The target is the integrase catalytic domain of the IS21 transposase from Pseudomonas aeruginosa: FETQPRYQLQHDWGEVEVEVAGQRCKVNFAVNTLGFSRRFHVFAAPKQDAEHTYESLVRAFRYFGGCVKTVLVDNQKAAVLKNNNGKVVFNSGFLLLADHYNFLPRACRPRRARTKGKVERMVKYLKENFFVRYRRFDSFTHVNQQLEQWIADVADKRELRQFKETPEQRFALEQ

The starting design is a 93-residue minibinder: NDSEEEIERKFRAFVRKFNDFANRVWAAEDSDDEEEKKELEKAAEEGLRDMLAEIKKYYKNEELRERIYEHLKYFLSPKLYKYVVRELKKVLQ

Modelled complex:
């Protein structure tokens, strides 16, 4: 299903083992995908905790030049403390973020895969197209610099089969 | 006469009930099992009643009332907005 411009951002974490500062380590990367354009932002971090989760969203909103109406999150503790089939207790830090940026937080239903599509595809895309080729970095800052450059040069210019357009072209309608 | 901080606190309390209601509606819409869907629709109705009771506490404060209506209109579909406002008016009578 196609969404309206700036209606929904889907958030998820991926992880990969690469070399940072001469040491093999786990790099966590937060993927924040706009549902309409399929443009996305990535933030690489040493942890998937609340601090880094909220930072990833702030950076994504800055990168997109604005916010969205809804943010779809998985049932991770940074966002969701409890979810009983839609009876959701959100993390208070996440609620403060939602209030500040005026978005409606949406949680995936527990143990249901049907809401995963767009952001899961992007996590796989990054592993298969960026992290397969780029295996050594000087720092997390270096990881993030290379990700940002690659997204601009490659990912934003990929053709989306469904639309015969690029994320960059579709994002022009989300401005 | 509430202070600005009291208005913000009350509005955030409403927003939490609103978020809960919205997520229950989505859970019901996402269900493809008719018996589960009926139970999730009941849960969404409970969330609605809880949210309406929260709004009733504040409806005499004009600023808070206006912010609540703007929030409902912004986030709800037109059809759901009309339904929620109709139910709210029943509760306020």
């Amino acid at each position: 299903f196609e969404t309206q411009p700036r209606y929904q951002l889907q958030h998820d974490w991926g992880e990969v083992e690469v070399e940072v500062a001469g040491q093999r380590c786990k790099v966590n990367f937060a993927v924040n995908t706009l549902g309409f354009s399929r443009r996305f932002h990535v933030f690489a971090a040493p942890k998937q905790d609340a601090e880094h989760t909220y930072e990833s969203l702030v950076r994504a909103f800055r990168y997109f030049g604005g916010c969205v109406k809804t943010v779809l999150v998985d049932n991770q503790k940074a966002a969701v403390l409890k979810n009983n089939n839609g009876k959701v207790v959100f993390n208070s830090g996440f609620l403060l973020l939602a209030d500040h940026y005026n978005f409606l937080p949406r949680a995936c239903r527990p143990r249901r895969a049907r809401t995963k599509g767009k952001v899961e595809r992007m996590v796989k895309y990054l592993k298969e197209n960026f992290f397969v080729r780029y295996r050594r970095f000087d720092s997390f800052t270096h990881v993030n610099q290379q990700l940002e450059q690659w997204i601009a040069d490659v990912a934003d210019k990929r053709e989306l089969r469904q639309f015969k357009e690029t994320p960059e072209q579709r994002f022009a309608l989300e401005q | 006469n509430d202070s600005e901080e009291e208005i913000e606190r009350k509005f955030r309390a409403f927003v939490r009930k609103f978020n809960d209601f919205a997520n229950r509606v989505w859970a019901a819409e996402d269900s493809d099992d008719e018996e589960e869907k009926k139970e999730l629709e009941k849960a969404a109705e409970e969330g609605l009643r809880d949210m309406l009771a929260e709004i009733k506490k504040y409806y005499k404060n004009e600023e808070l009332r206006e912010r609540i209506y703007e929030h409902l209109k912004y986030f709800l579909s037109p059809k759901l907005y009309k339904y929620v406002v109709r139910e709210l008016k029943k509760v306020l009578q």

The site centres on the target loop from Asn102 to Arg109, which offers both the hydrophobic side chain of Leu104 and backbone available for hydrogen bonding. Around it lie the target's basic Lys69 and Lys87 and a helix bearing Leu95 and Asp99. The binder lays helix 1 across this surface, with helices 2 and 3 reaching its edges. The structures and outcomes that follow are all computed predictions, and none has been tested in an experiment.

## Asn23Ile and Glu36Gln

Is predicted binding lost with Asn23Ile and Glu36Gln? Yes, it declines steeply. Asn23, on helix 1, hydrogen-bonds to the target backbone at Pro105 and Ala107, while Glu36, on helix 2, forms a salt bridge with target Arg109. Isoleucine has no polar group and glutamine no charge, so either could be responsible. The mutant cannot be reliably placed on the target.

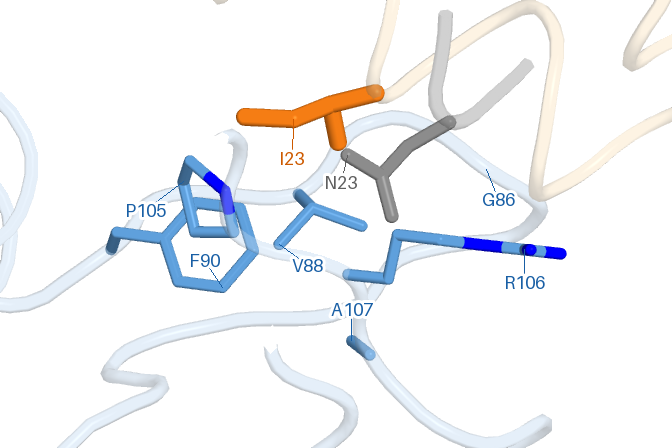
Asn23Ile near target Phe90, Pro105 and Ala107, with the old side chain gray, the new one orange and target residues blue. Only one of the repeated predictions is pictured each time, with dashes for its possible hydrogen bonds; a bond that most other predictions lack is treated as absent in the text.

## Arg24Asp and Leu40Asp

Do Arg24Asp and Leu40Asp render the binder less effective? Yes, far less effective, by prediction. Arg24 on helix 1 rests against target Lys87 despite their like charges, and Leu40 on helix 2 touches target Asn85. Short, charged aspartates may sacrifice that packing, but the mutant's position is too uncertain to tell.

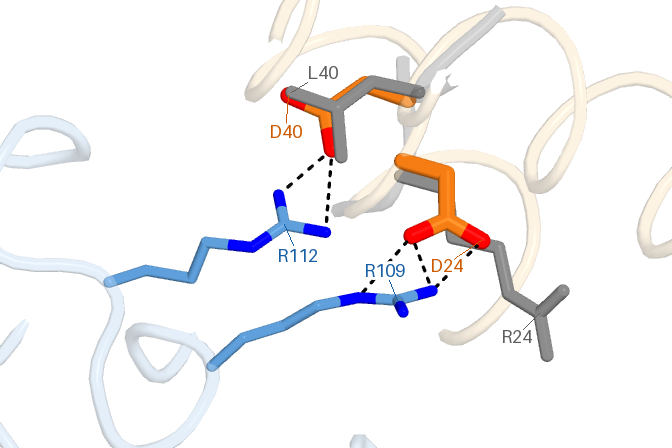
Arg24Asp and Leu40Asp with target Arg109 and Arg112, the old binder laid onto the new pose.

## Asn23Ile and Phe75Trp

Is pairing Asn23Ile with Phe75Trp harmful or helpful to the modelled complex? Very harmful. Phe75, on helix 3, nestles among target Lys69, Asn102, Phe103 and Leu104. Tryptophan may fit there poorly, while isoleucine again cannot bond to the target backbone. No dependable arrangement emerges to separate these effects.

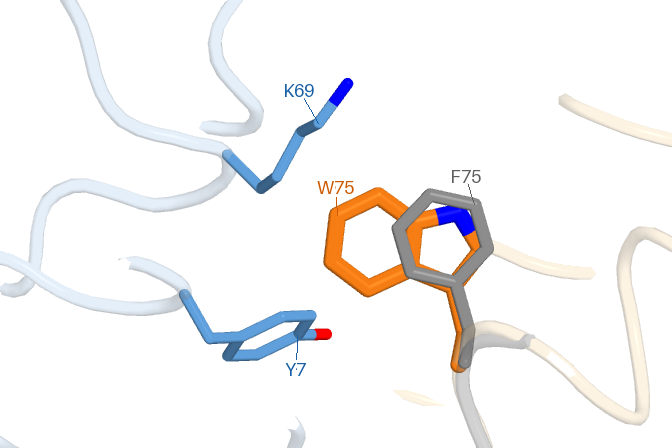
Phe75Trp with target Tyr7 and Lys69, the old binder laid onto the new pose.

## Leu40His

Is binding expected to weaken with Leu40His? Yes, it declines. Histidine keeps leucine's contact with target Asn85 and adds a hydrogen bond to target Arg109, while binder Trp26 loses target Thr70 and picks up Phe1. These contacts do not readily explain the decline.

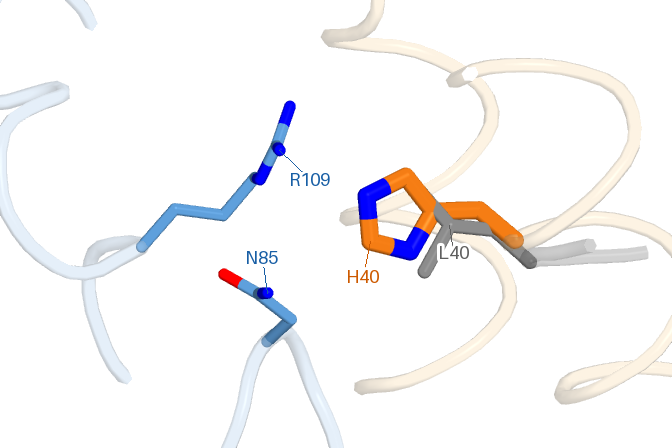
Leu40His beside target Asn85 and Arg109.

## Asn23His and Phe75Trp

Do Asn23His and Phe75Trp make a less effective binder? Yes, predicted binding is much poorer. Histidine can form hydrogen bonds, but its ring may not meet the target backbone as asparagine's amide does. With position 75 also enlarged and no trustworthy picture of the complex, that remains a guess.

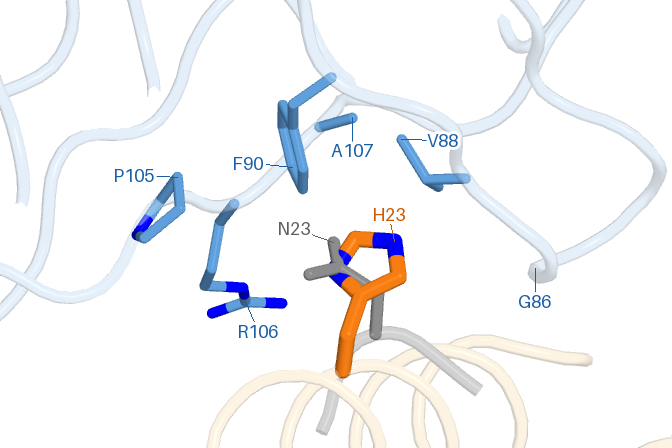
Asn23His near target Val88, Phe90, Pro105 and Ala107.

## Arg24Trp and Ala27Thr

Do Arg24Trp and Ala27Thr harm or help the predicted complex? They harm it greatly. Tryptophan removes the like charge beside target Lys87 and also touches Gly86, while threonine, on helix 1, keeps alanine's contact with target Arg109. However, binder Arg16 leaves target Leu95, and binder Asn19 leaves target Leu104 and Pro105. The added bulk may shift the helix.

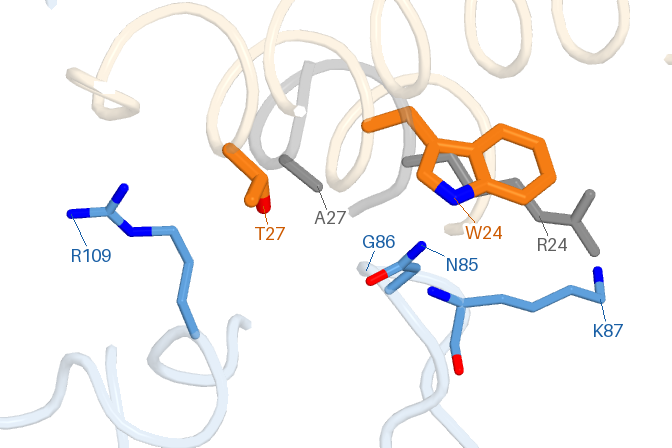
Arg24Trp and Ala27Thr with target Gly86, Lys87 and Arg109.

## Ala22Met

Is predicted binding lost with Ala22Met? No, it's gained. Both side chains reach from helix 1 to target Leu104, and the longer, flexible methionine probably fills the space beside that leucine more fully. This mutant replaces the starting design as the running best.

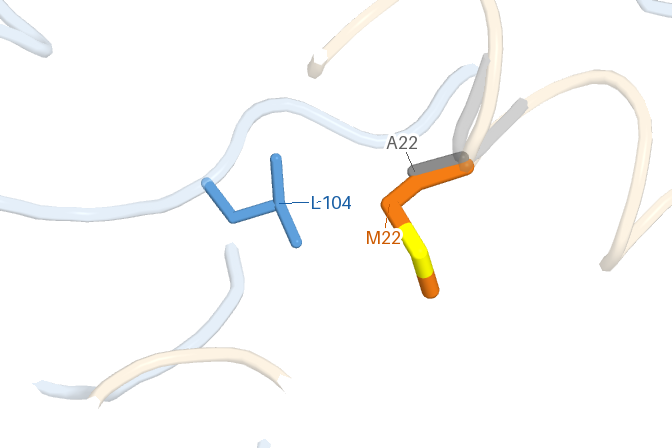
Ala22Met beside target Leu104.

## Arg12Asn and Met22Tyr

Do Arg12Asn and Met22Tyr leave the binder less effective? Yes, far less so in the model. Position 12, on helix 1, only grazes target Asp99 either way. Tyrosine reaches beyond target Leu104 to Thr3 and Arg106, but the binder's Asn19, Asn23 and Trp26 each lose some packing. A rigid ring may crowd its neighbours, though its effect is not isolated here.

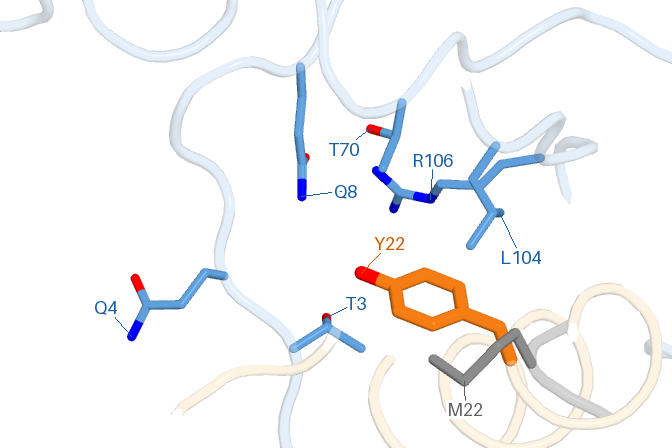
Met22Tyr among target Thr3, Thr70, Leu104 and Arg106.

## Phe75Ser

Is Phe75Ser harmful or helpful to the computed complex? Severely harmful. Phenylalanine lies against target Lys69 and Asn102 through Leu104, whereas serine makes no lasting contact. It is presumably too small to cover this patch, and new contacts elsewhere with target Phe1 do not compensate.

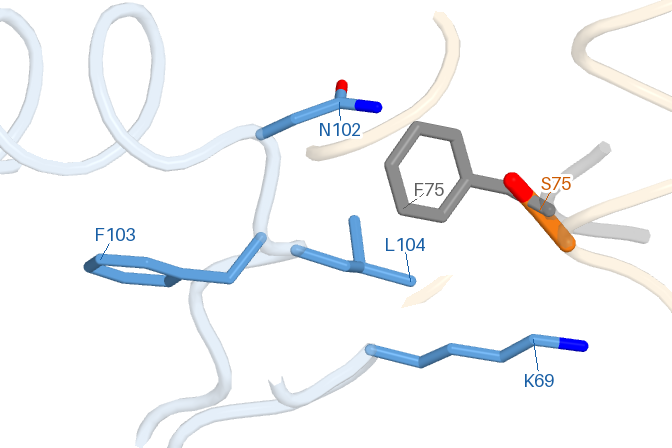
Phe75Ser with target Lys69, Asn102, Phe103 and Leu104.

## Asn23Gln and Phe75His

Is modelled binding lost with Asn23Gln and Phe75His? Yes, it falls sharply. Glutamine preserves the hydrogen bonds to the target backbone but no longer touches target Gly86. Histidine hydrogen-bonds to target Asn102 and gives up target Lys69, which also loses its bond to binder Tyr74. Glutamine's extra length may displace the binder, but this pair cannot show which mutation is at fault.

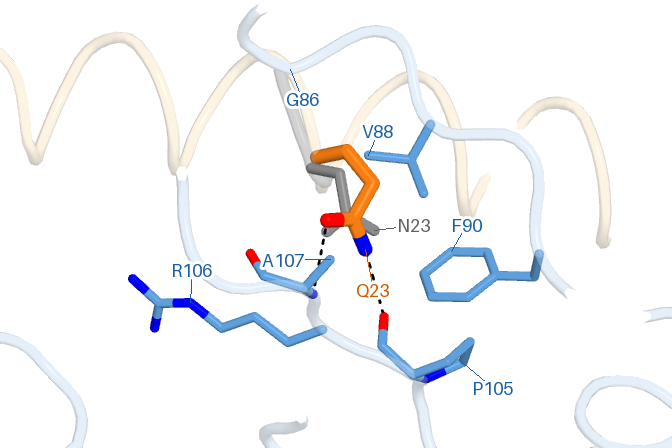
Asn23Gln near target Gly86, Pro105 and Ala107.

## Asp30Tyr

Does Asp30Tyr render the binder less effective? Yes, it is predicted to bind less well. Asp30, at the end of helix 1, forms a salt bridge with target Arg106. Tyrosine instead leans on target Arg109 and Arg112, its backbone hydrogen-bonding to the former. The charge pair seems to be worth more.

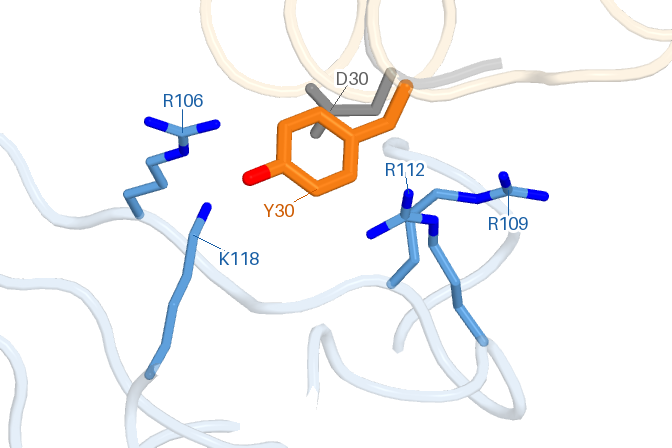
Asp30Tyr among target Arg106, Arg109 and Arg112.

## Ala27Ser and Ser31Glu

Are Ala27Ser and Ser31Glu harmful or helpful together? Harmful, the model predicts. Where alanine simply touches target Arg109, serine hydrogen-bonds to it and to the backbone of target Asn85. Position 31, in a binder loop, goes from brushing that arginine to forming a salt bridge with it. Binder Glu36 loses its own bridge there, so the new pairing may merely replace an old one.

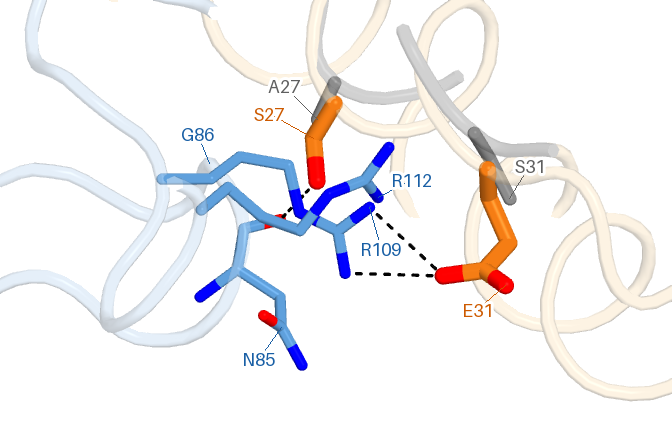
Ala27Ser and Ser31Glu with target Asn85, Arg109 and Arg112.

## Phe75Trp

Is predicted binding lost with Phe75Trp alone? Yes, by a wide margin. Tryptophan retains target Lys69 and Leu104 but loses phenylalanine's contacts with Asn102 and Phe103, and binder Tyr74 no longer hydrogen-bonds to target Lys69. Taken with the serine result, this suggests room for a single ring. Tryptophan could also account for much of the damage in the earlier pairs containing it.

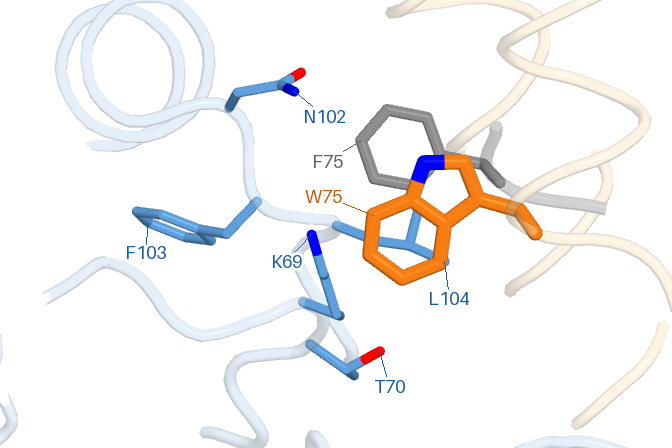
Phe75Trp with target Lys69, Asn102, Phe103 and Leu104.

## Arg16Phe and Trp26Tyr

Do Arg16Phe and Trp26Tyr make the binder less effective? No; it is predicted to be about equally effective. On helix 1, phenylalanine gives up arginine's contact with target Leu95. Tyrosine, like tryptophan, lies against target Leu104 and Arg106, though it trades Thr70 for Thr3. Either aromatic may serve at position 26, but neither mutation is carried forward.

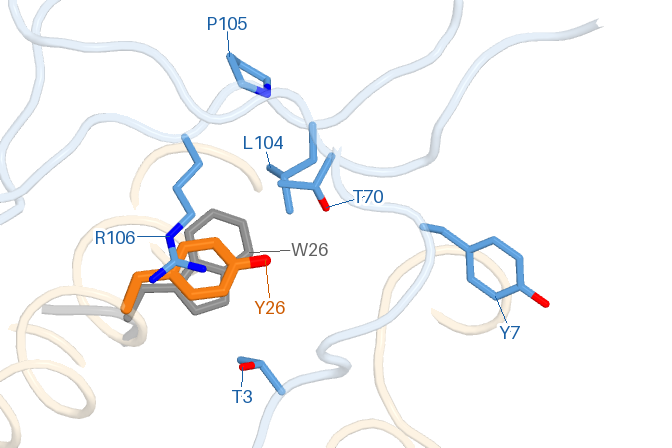
Trp26Tyr among target Thr3, Thr70, Leu104 and Arg106.

## Ala43Asp and Phe75His

Are Ala43Asp and Phe75His harmful or helpful to the modelled complex? Helpful. Ala43, on helix 2, scarcely reaches target Lys87, whereas aspartate forms a salt bridge with it. Histidine loses target Lys69 but keeps a ring against Phe103 and Leu104 and hydrogen-bonds to Asn102. Binder Arg16 also gains a salt bridge with target Asp99. Credit cannot be divided, and both mutations join Met22 in the running best. That histidine is tolerated here casts suspicion on Asn23Gln in the earlier pair.

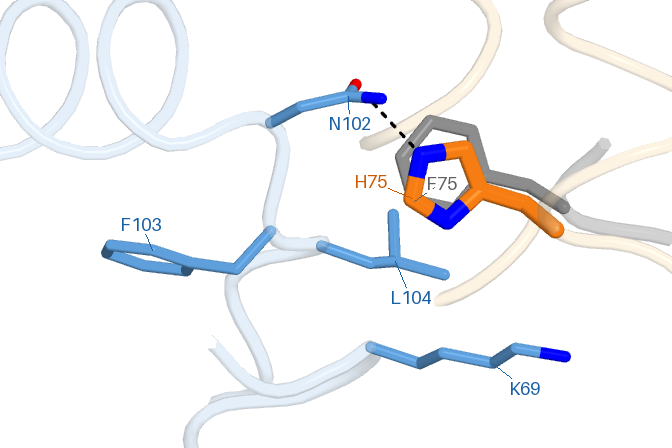
Phe75His with target Lys69, Asn102, Phe103 and Leu104.

## Phe18Met and Asn19Tyr

Is computed binding lost with Phe18Met and Asn19Tyr? No, a little is gained. On helix 1, methionine largely surrenders phenylalanine's contact with target Leu104. Tyrosine keeps asparagine's contacts with target Leu104 and Pro105, extends to Leu95 and Ala98, and hydrogen-bonds to Asp99. Its reach to the target helix may outweigh the lost packing, though neither mutation is tested alone. Both are kept.

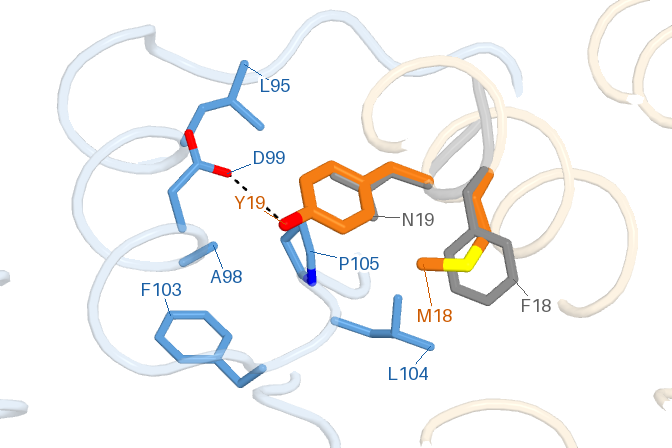
Asn19Tyr and Phe18Met with target Leu95, Ala98, Asp99 and Leu104.

## What the target asks of a binder

The best design overall carries Phe18Met, Asn19Tyr, Ala22Met, Ala43Asp and Phe75His, and is predicted to bind far better than the start, through a confidently modelled interface: NDSEEEIERKFRAFVRKMYDFMNRVWAAEDSDDEEEKKELEKDAEEGLRDMLAEIKKYYKNEELRERIYEHLKYHLSPKLYKYVVRELKKVLQ

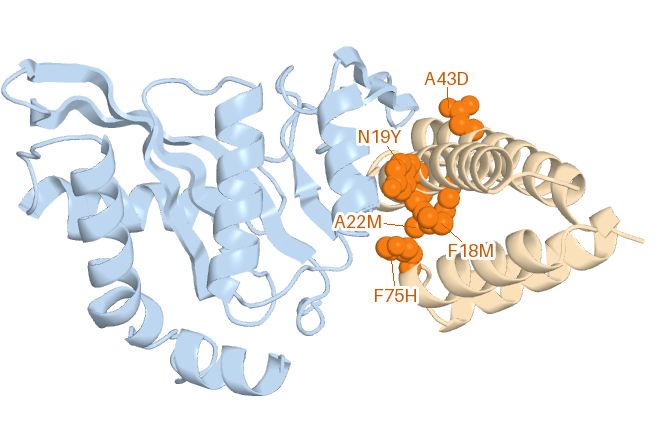
The final complex, with the target pale blue, the binder pale orange and side chains that differ from the start as orange spheres.

The predictions favor hydrophobic cover around target Leu104, with an aromatic residue at binder position 26 and a single ring, phenylalanine or histidine, at 75. Methionine at 22 helps on its own, although it is not among the final design's main contacts. Binder Asn23 supplies a compact amide for the target backbone at Pro105 and Ala107, and binder Tyr19 reaches across to the target helix.

Around this core, the predictions favor complementary charges: binder Asp30, Glu36 and Asp43 meet target Arg106, Arg109 and Lys87 respectively, while binder Arg12 and Arg16 meet target Asp99.

In the binder, they argue against serine or tryptophan at 75, tyrosine at 30 and histidine at 40. Replacing Asn23, Arg24 or Ala27, or placing tyrosine at 22, also looks unfavorable, though that evidence comes only from paired mutations. Extra contacts with target Arg109 repeatedly fail to improve predicted binding, so a new contact is best judged alongside whatever it displaces.